# Shaping a minibinder against RuvC

The target is RuvC from Chloroflexus aggregans, an endonuclease that cuts four-way DNA junctions. Its binding site spans the C-terminal helix and tail, a neighboring helix and the edge of a strand.

Target sequence: MRALGIDPGTATMGWGVVERDGGVLRLVDVGALTTPAGMPQPERLLQLYNGLRAIIERLQPDTAAVEELFFGKNVNTALTVGQARGVALLALAQAGIPVYEYKPTAVKQAVAGYGGADKRQMQEMVRLTLGLATVPRPDDAADALAIAICHAYTAPTLQRFGVS

Starting 63-residue minibinder: SPPSPDDFTREEMEEELKEVLPVFSNHLRSQGIEPEDFLKNASDKEFREVFKRYVEMVKSMVQ

A model of the two together, with the target as the first chain:
């Protein structure tokens, strides 16, 4: 079972793919899609879509996960993250890949064992879980891997006992 | 329809957890339960109670 995790953003969209085989979890690939700040938003979204579509086609994930959108204090940030997230959902739907939306505390609970884990703790747990020598960079890539790990370990139970 | 956790034997519940032990163990620790001791020593009744809570917790993780 191959799980894609996505950390959406217009400037940087983190992505990570992990494979769970017989209880062993391994890194397949990880990266970040970036767009220039001076580029008009529609062109930035097109670059994200094309880049993510290419990743999906190359890596052939069976299932995907994103974090639930959490509205902070800045409306403009929430809107631009929401646009990037919509692009990711569109690319996944077009590929016929089922998508699951996780609460941020759930990702922390699954990966670090408690919902209050800070960024550094999460990144270290990603590194240890996947047997990596160093924490993946940028932070958005590591965050996407945390989402992928969470999904790889919870999807079997959701598919067995949760209808959908 | 999806199966009920109540219809699973102890062995079937263990088989469901086999490939996802890290997240199940994290759940046990969050409940104040030592994973190695629980997996070795829990009664079938205790195991089922914890397994059912785990399934509900996983369902609650998604929107």
């Amino acid at each position: 079972m191959r799980a894609l995790g996505i950390d959406p953003g217009t400037a940087t969209m983190g992505w990570g793919v992990v494979e769970r085989d017989g209880g062993v979890l391994r890194l397949v690939d990880v990266g970040a899609l970036t767009t220039p700040a001076g580029m008009p938003q529609p062109e930035r979204l097109l670059q994200l879509y094309n880049g993510l579509r290419a990743i999906i086609e190359r890596l052939q994930p069976d299932t995907a996960a994103v974090e639930e959108l959490f509205f902070g204090k800045n409306v403009n940030t929430a809107l631009t993250v929401g646009q990037a997230r919509g692009v990711a959902l569109l690319a996944l739907a077009q590929a016929g890949i089922p998508v699951y939306e996780y609460k941020p505390t759930a990702v922390k609970q699954a990966v670090a064992g408690y919902g209050g884990a800070d960024k550094r703790q999460m990144q270290e747990m990603v590194r240890l879980t996947l047997g990596l020598a160093t924490v993946p960079r940028p932070d958005d890539a590591a965050d996407a891997l945390a989402i992928a790990i969470c999904h790889a370990y919870t999807a079997p139970t959701l598919q067995r006992f949760g209808v959908s | 329809s999806p199966p009920s956790p109540d219809d699973f034997t102890r062995e079937e519940m263990e088989e469901e957890l086999k490939e996802v032990l890290p997240v199940f163990s994290n759940h046990l620790r969050s409940q104040g339960i030592e994973p190695e001791d629980f997996l070795k020593n829990a009664s079938d009744k205790e195991f089922r109670e914890v397994f059912k809570r785990y399934v509900e917790m996983v369902k609650s993780m998604v929107q």

All structures and binding effects here come from computational prediction, not laboratory measurement. Each trial alters the baseline, the best binder so far. Residues numbered above 63 belong to the target, and lower numbers are the binder's unless marked otherwise.

## The first helix and the surface around target Phe161

Trial 1 puts phenylalanine in place of Ser4 and isoleucine in place of both Val20 and Pro22. Our model suggests that this greatly hinders recognition of the target. Phe4, in the N-terminal loop, settles against Phe161, but both first-helix positions lose Tyr153, a possible cause.

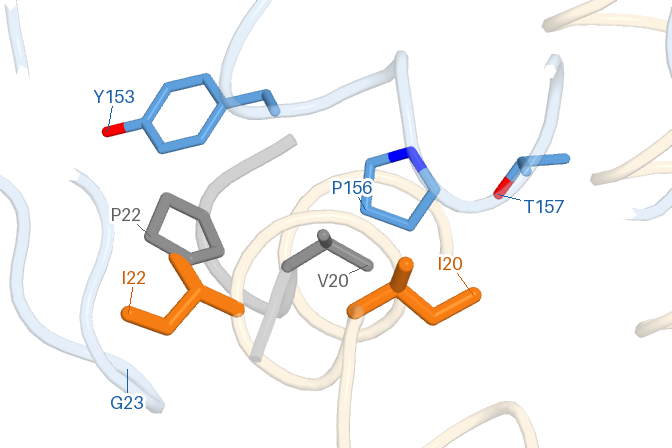
Isoleucines in place of Val20 and Pro22 near target Tyr153 and Pro156, with old side chains gray, new ones orange and target residues blue. Here and below, any dashes link polar atoms that lie close in one sampled model; some don't hold up in repeat predictions, and the text doesn't count them.

Trial 2, methionine in place of Val55, is likely very detrimental to binding relative to the baseline. The third-helix valine rests on Thr157 and Phe161, while the variant cannot be placed reliably. A longer side chain may not fit here.

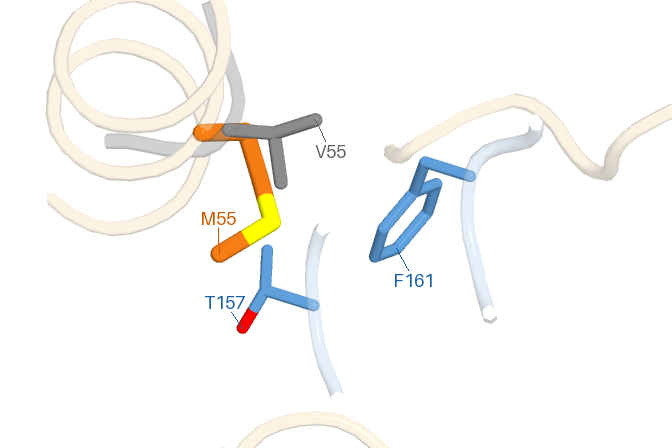
Methionine in place of Val55, with target Thr157 and Phe161.

With leucine in place of Phe8 in trial 3, the binder is predicted to bind about as before. The smaller loop residue loses Arg160 but keeps Phe161, so the ring seems dispensable. The baseline stays.

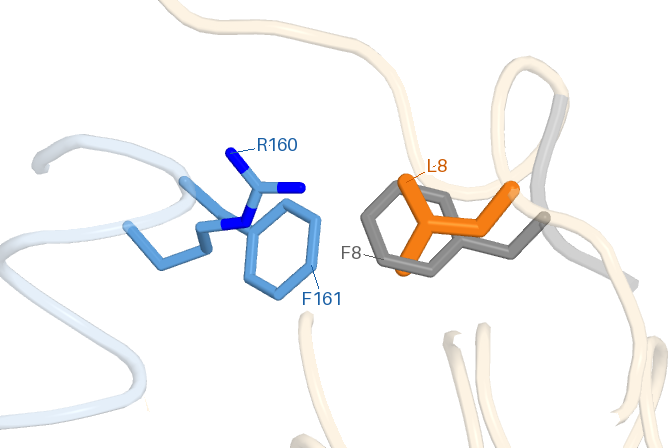
Leucine in place of Phe8, with target Arg160 and Phe161.

## Across the binder's helices

Trial 4 puts leucine in place of both Glu19 and Met61, and glutamate in place of Lys40. For binding, the combination is predicted to be detrimental. Position 19 loses its salt bridge to target Arg20, position 61 loses Thr154, and position 40 makes no lasting contact either way. No single substitution can be blamed.

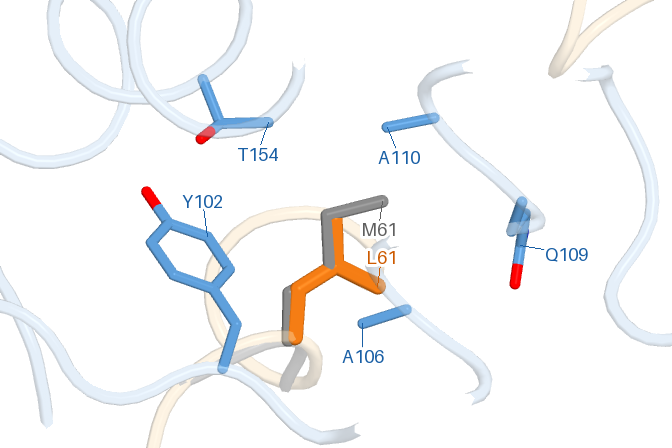
Leucine in place of Met61, with target Tyr102, Ala106 and Thr154.

In trial 5, serine in place of His27 and leucine in place of both Ser30 and Val55 sharply weaken predicted affinity. His27 and Ser30 only graze the target, and the variant has no reliable placement. As in trial 2, crowding at position 55 is a plausible cause.

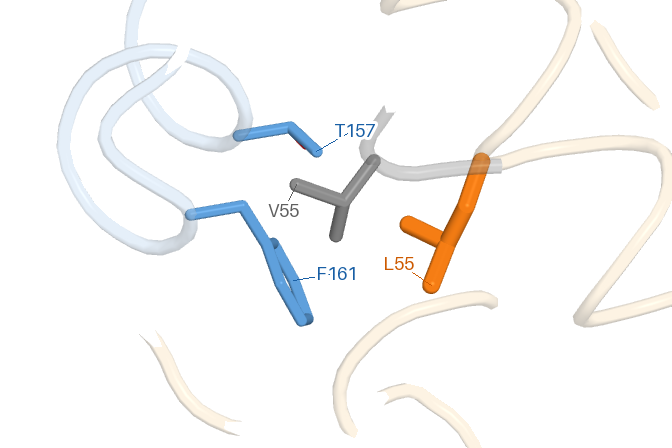
Leucine in place of Val55, with target Thr157 and Phe161.

## The N-terminal loop and the target's arginines

Trial 6 puts glutamate in place of Pro3, leucine in place of Phe8 and phenylalanine in place of His27. Our model suggests that they slightly enhance recognition. Where proline only brushes the target, Glu3 forms a salt bridge and a backbone hydrogen bond with Arg160. Its negative charge and backbone NH, both absent in proline, may help, though it is not tested alone. Leu8 and Phe27 keep their predecessors' contacts, and all three enter the baseline.

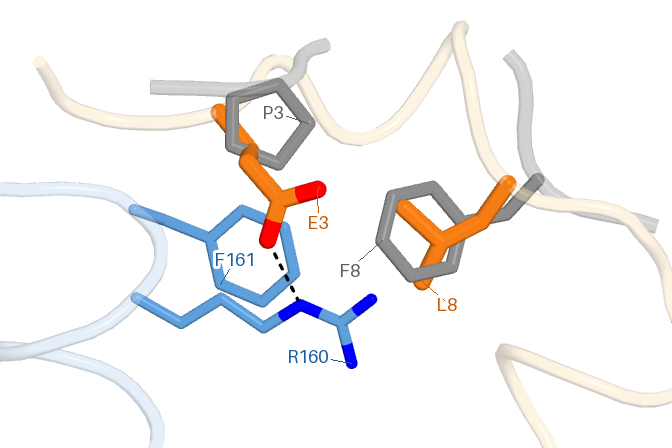
Glutamate in place of Pro3 and leucine in place of Phe8, with target Arg160 and Phe161.

Trial 7, leucine in place of Glu19, is likely neutral for binding and is not kept. Leucine still touches target Gly22 but gives up the salt bridge to target Arg20, suggesting that this charge pair adds little.

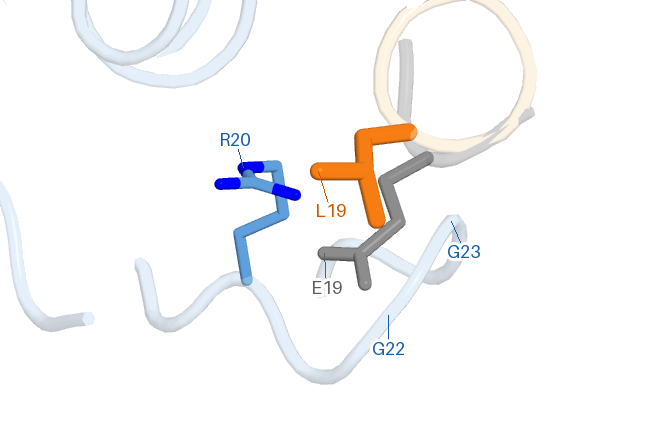
Leucine in place of Glu19, with target Arg20, Gly22 and Gly23.

Given arginine in place of Pro2 in trial 8, the binder is expected to bind much as before. Proline lies against Phe161 and Gly162, whereas arginine finds no steady partner, so the loop's tip appears tolerant. Pro2 stays.

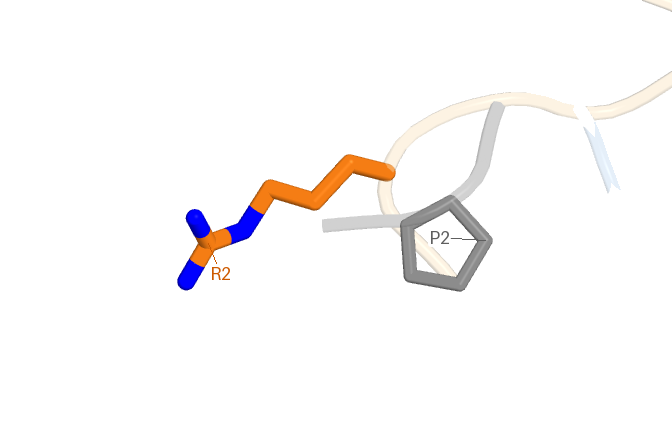
Arginine in place of Pro2, with the old binder laid onto the new pose.

## Around target Tyr153 and the strand edge

Trial 9 puts tyrosine in place of Val23, tryptophan in place of Lys59 and valine in place of Met61. For binding, the set is computed to be neutral. Tyr23 reaches Thr154 and Trp59 spreads along the target's tail, but position 61 loses Thr154 and Pro22 loses Tyr153. Gains and losses may cancel, and none is kept.

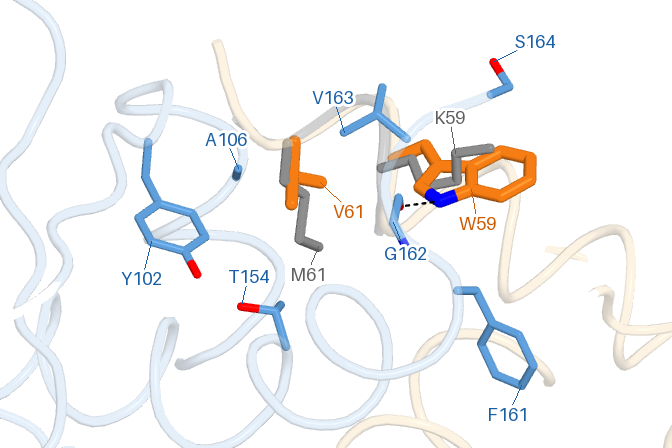
Valine in place of Met61 and tryptophan in place of Lys59, with target Tyr102, Ala106 and Phe161 through Ser164.

In trial 10, tryptophan in place of Pro22 improves predicted affinity and joins the baseline. It keeps Tyr153, reaches Met125 and hydrogen-bonds to the backbone of Ala110, which Asn26 releases. The indole's broad face and NH donor probably suit this mix of nonpolar side chains and exposed backbone.

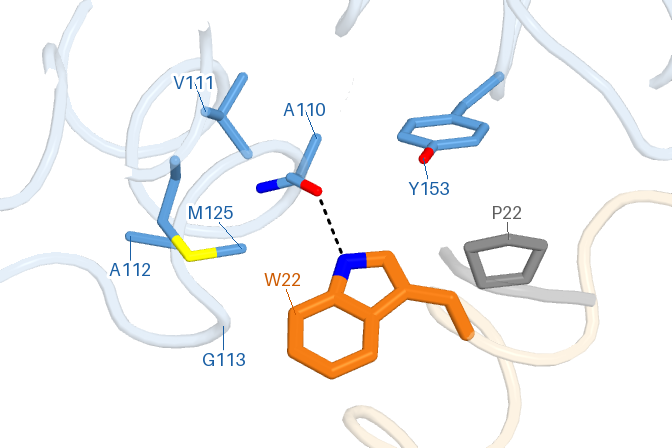
Tryptophan in place of Pro22, with target Ala110, Met125 and Tyr153.

Trial 11 puts glutamine in place of Val20, asparagine in place of Ser60 and lysine in place of Gln63. Our model suggests that recognition is essentially unaffected. Hydrogen bonds form to Thr157 and Ser164, and Lys63 pairs with Glu68, while backbone bonds to Glu101 and Lys103 persist. The new polar contacts may merely replace bonds to water. The baseline stands.

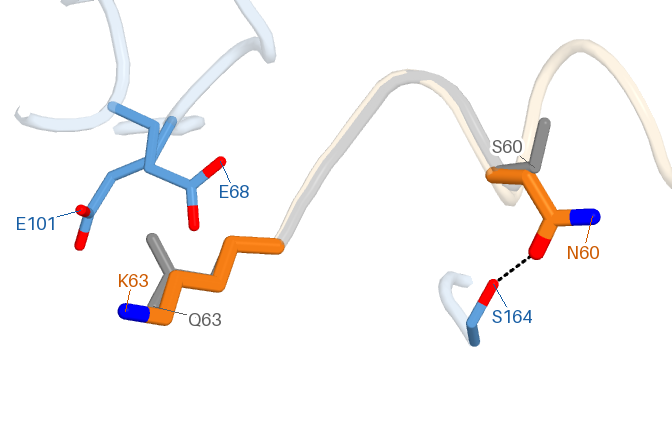
Lysine in place of Gln63 and asparagine in place of Ser60, with target Glu68, Glu101 and Ser164.

Trial 12, glutamine in place of Val20 alone, is likely neutral relative to the baseline. It swaps nonpolar contact with Tyr153 for a hydrogen bond to Thr157, apparently an even trade. Val20 remains.

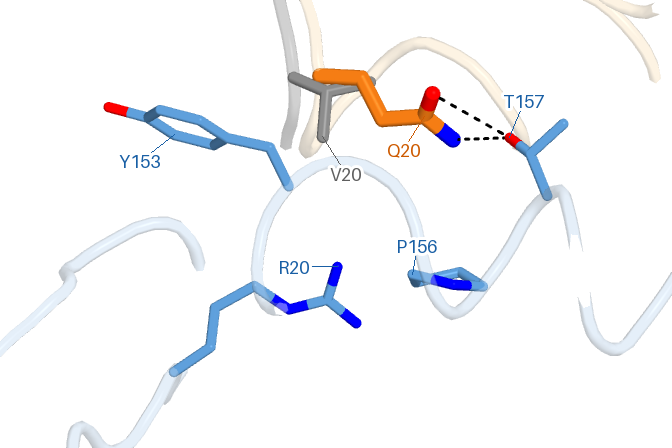
Glutamine in place of Val20, with target Tyr153, Pro156 and Thr157.

With leucine in place of Glu19 in trial 13, now alongside Trp22, the binder is predicted to bind as before. Packing and a backbone hydrogen bond replace the salt bridge to target Arg20, perhaps compensating for it. The baseline keeps Glu19.

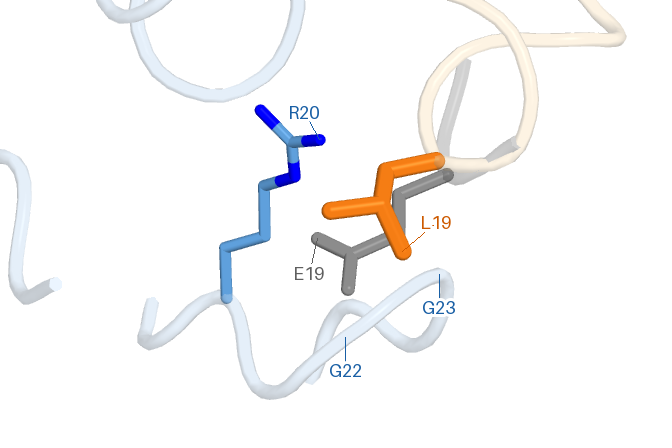
Leucine in place of Glu19, with target Arg20, Gly22 and Gly23.

## Along the target's C-terminal helix

Trial 14 puts phenylalanine in place of Glu16 in the first helix. For binding, this is predicted to be beneficial, and it is carried forward. Glutamate hydrogen-bonds to Thr157 and pairs with Arg160, whereas the ring lies across Pro156, Thr157, Arg160 and Phe161. Covering this largely nonpolar patch seems worth more than those polar bonds. Tyr54 also gains a hydrogen bond to Thr157.

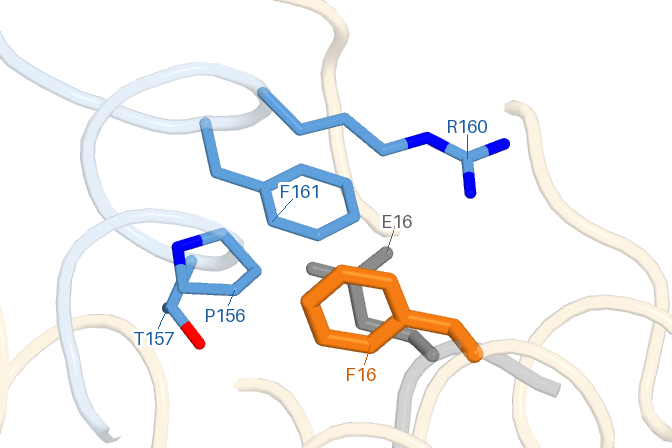
Phenylalanine in place of Glu16, with target Pro156, Thr157, Arg160 and Phe161.

In trial 15, leucine in place of both Val23 and Met61, with aspartate in place of Lys59, leaves predicted affinity about as it is. Leu23 adds Ala110 and Thr154, Asp59 hydrogen-bonds to the target's tail, and Leu61 preserves methionine's contacts. The extra contacts bring no evident gain, and the set is dropped.

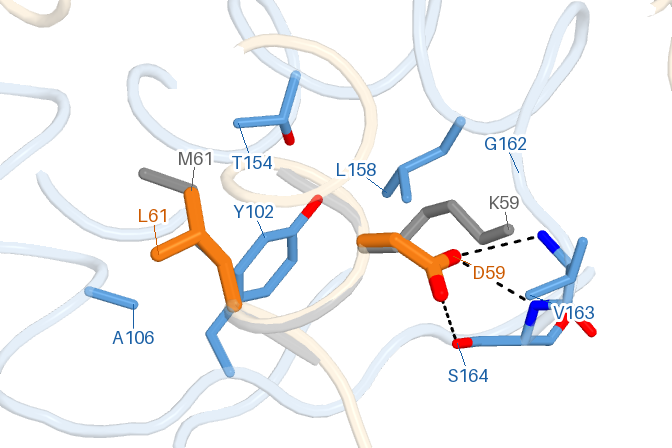
Leucine in place of Met61 and aspartate in place of Lys59, with target Tyr102, Ala106, Val163 and Ser164.

Trial 16 puts arginine in place of Phe16. Our model suggests that this severely hinders recognition. Position 16 loses Pro156, Thr157 and Phe161 and brings a positive charge close to Arg160. Lost packing and repulsion probably both contribute, and Phe16 stays.

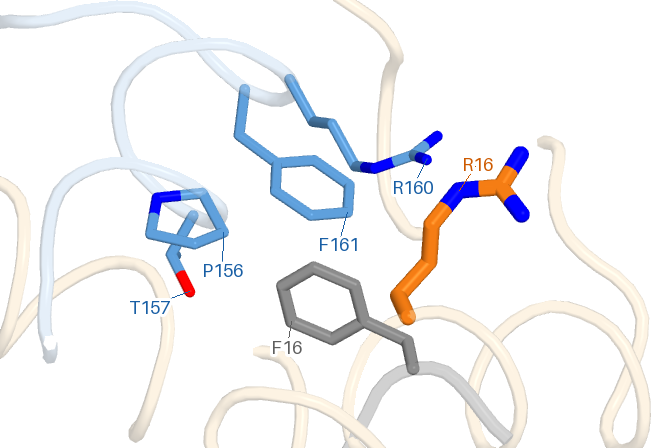
Arginine in place of Phe16, with target Pro156, Thr157, Arg160 and Phe161.

## The faces of the first and third helices

Trial 17 puts leucine in place of Glu19, proline in place of Trp22 and glutamate in place of Lys45. Relative to the baseline, this is likely slightly beneficial for binding, and all three are kept. The salt bridge to target Arg20 and the contact with Met125 disappear, while Val20 regains Tyr153 and both Val23 and Asn26 return to Ala110. Position 45 has no steady target contact. Since tryptophan helps in trial 10, these contacts do not clearly explain the gain.

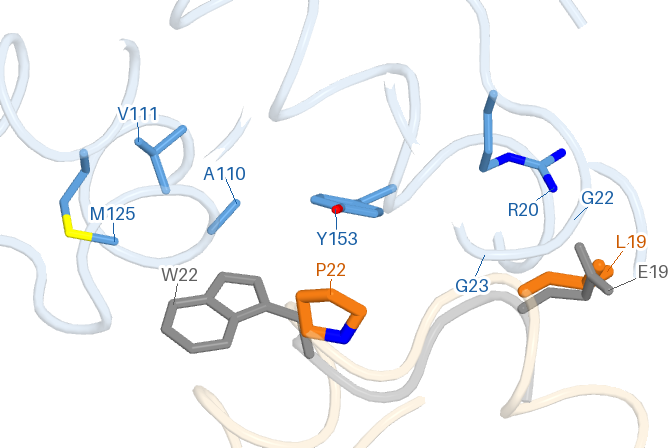
Leucine in place of Glu19 and proline in place of Trp22, with target Arg20, Ala110, Met125 and Tyr153.

Trial 18 puts tyrosine in place of Val23, asparagine in place of Ser30 and leucine in place of Val58. The binder is now predicted to bind far less readily, and the set is discarded. Positions 23 and 30 keep their partners, but position 58 loses Leu158, and Val20, Pro22 and Asn26 each lose a contact. The bulkier side chains may shift the helices out of position.

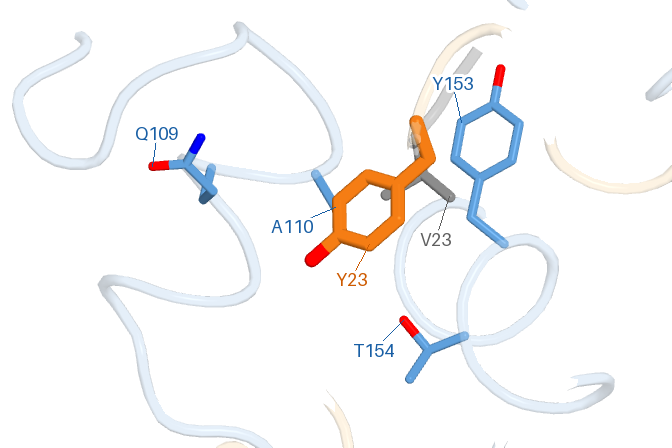
Tyrosine in place of Val23, with target Ala110, Tyr153 and Thr154.

## The whole interface

The best design comes from trial 17 and is predicted to bind far better than the start, with a confidently modelled interface. Its new residues are Glu3, Leu8, Phe16, Leu19, Phe27 and Glu45.

Final sequence: SPESPDDLTREEMEEFLKLVLPVFSNFLRSQGIEPEDFLKNASDEEFREVFKRYVEMVKSMVQ

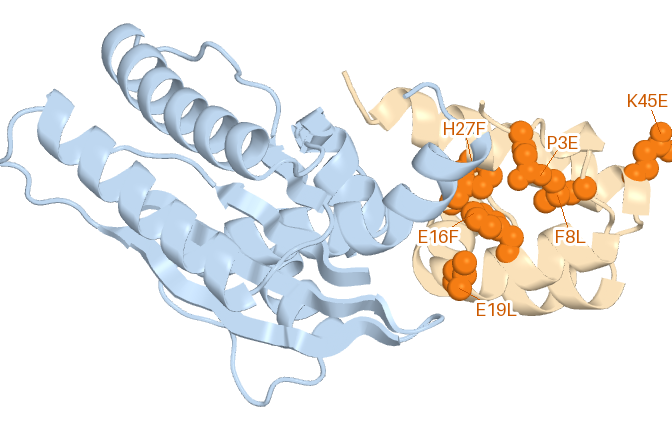
The final complex, with the target pale blue, the binder pale orange and side chains that differ from the start as orange spheres.

The predictions favor nonpolar coverage of the target's C-terminal helix, from Tyr153 to Phe161. The clearest preference is phenylalanine at position 16, supported by compact valines at 55 and, less certainly, 58. Position 8 accepts leucine or phenylalanine, and glutamate at 3 plausibly complements Arg160. Tryptophan at 22 helps on its own, although the best design has proline.

Positions 60, 61 and 63 hold the target's strand edge through backbone hydrogen bonds and tolerate several side chains. Extra polar contacts there bring no clear predicted benefit, and the salt bridge at 19 is dispensable. Above all, the predictions favor avoiding arginine at 16, beside target Arg160, and longer side chains at 55.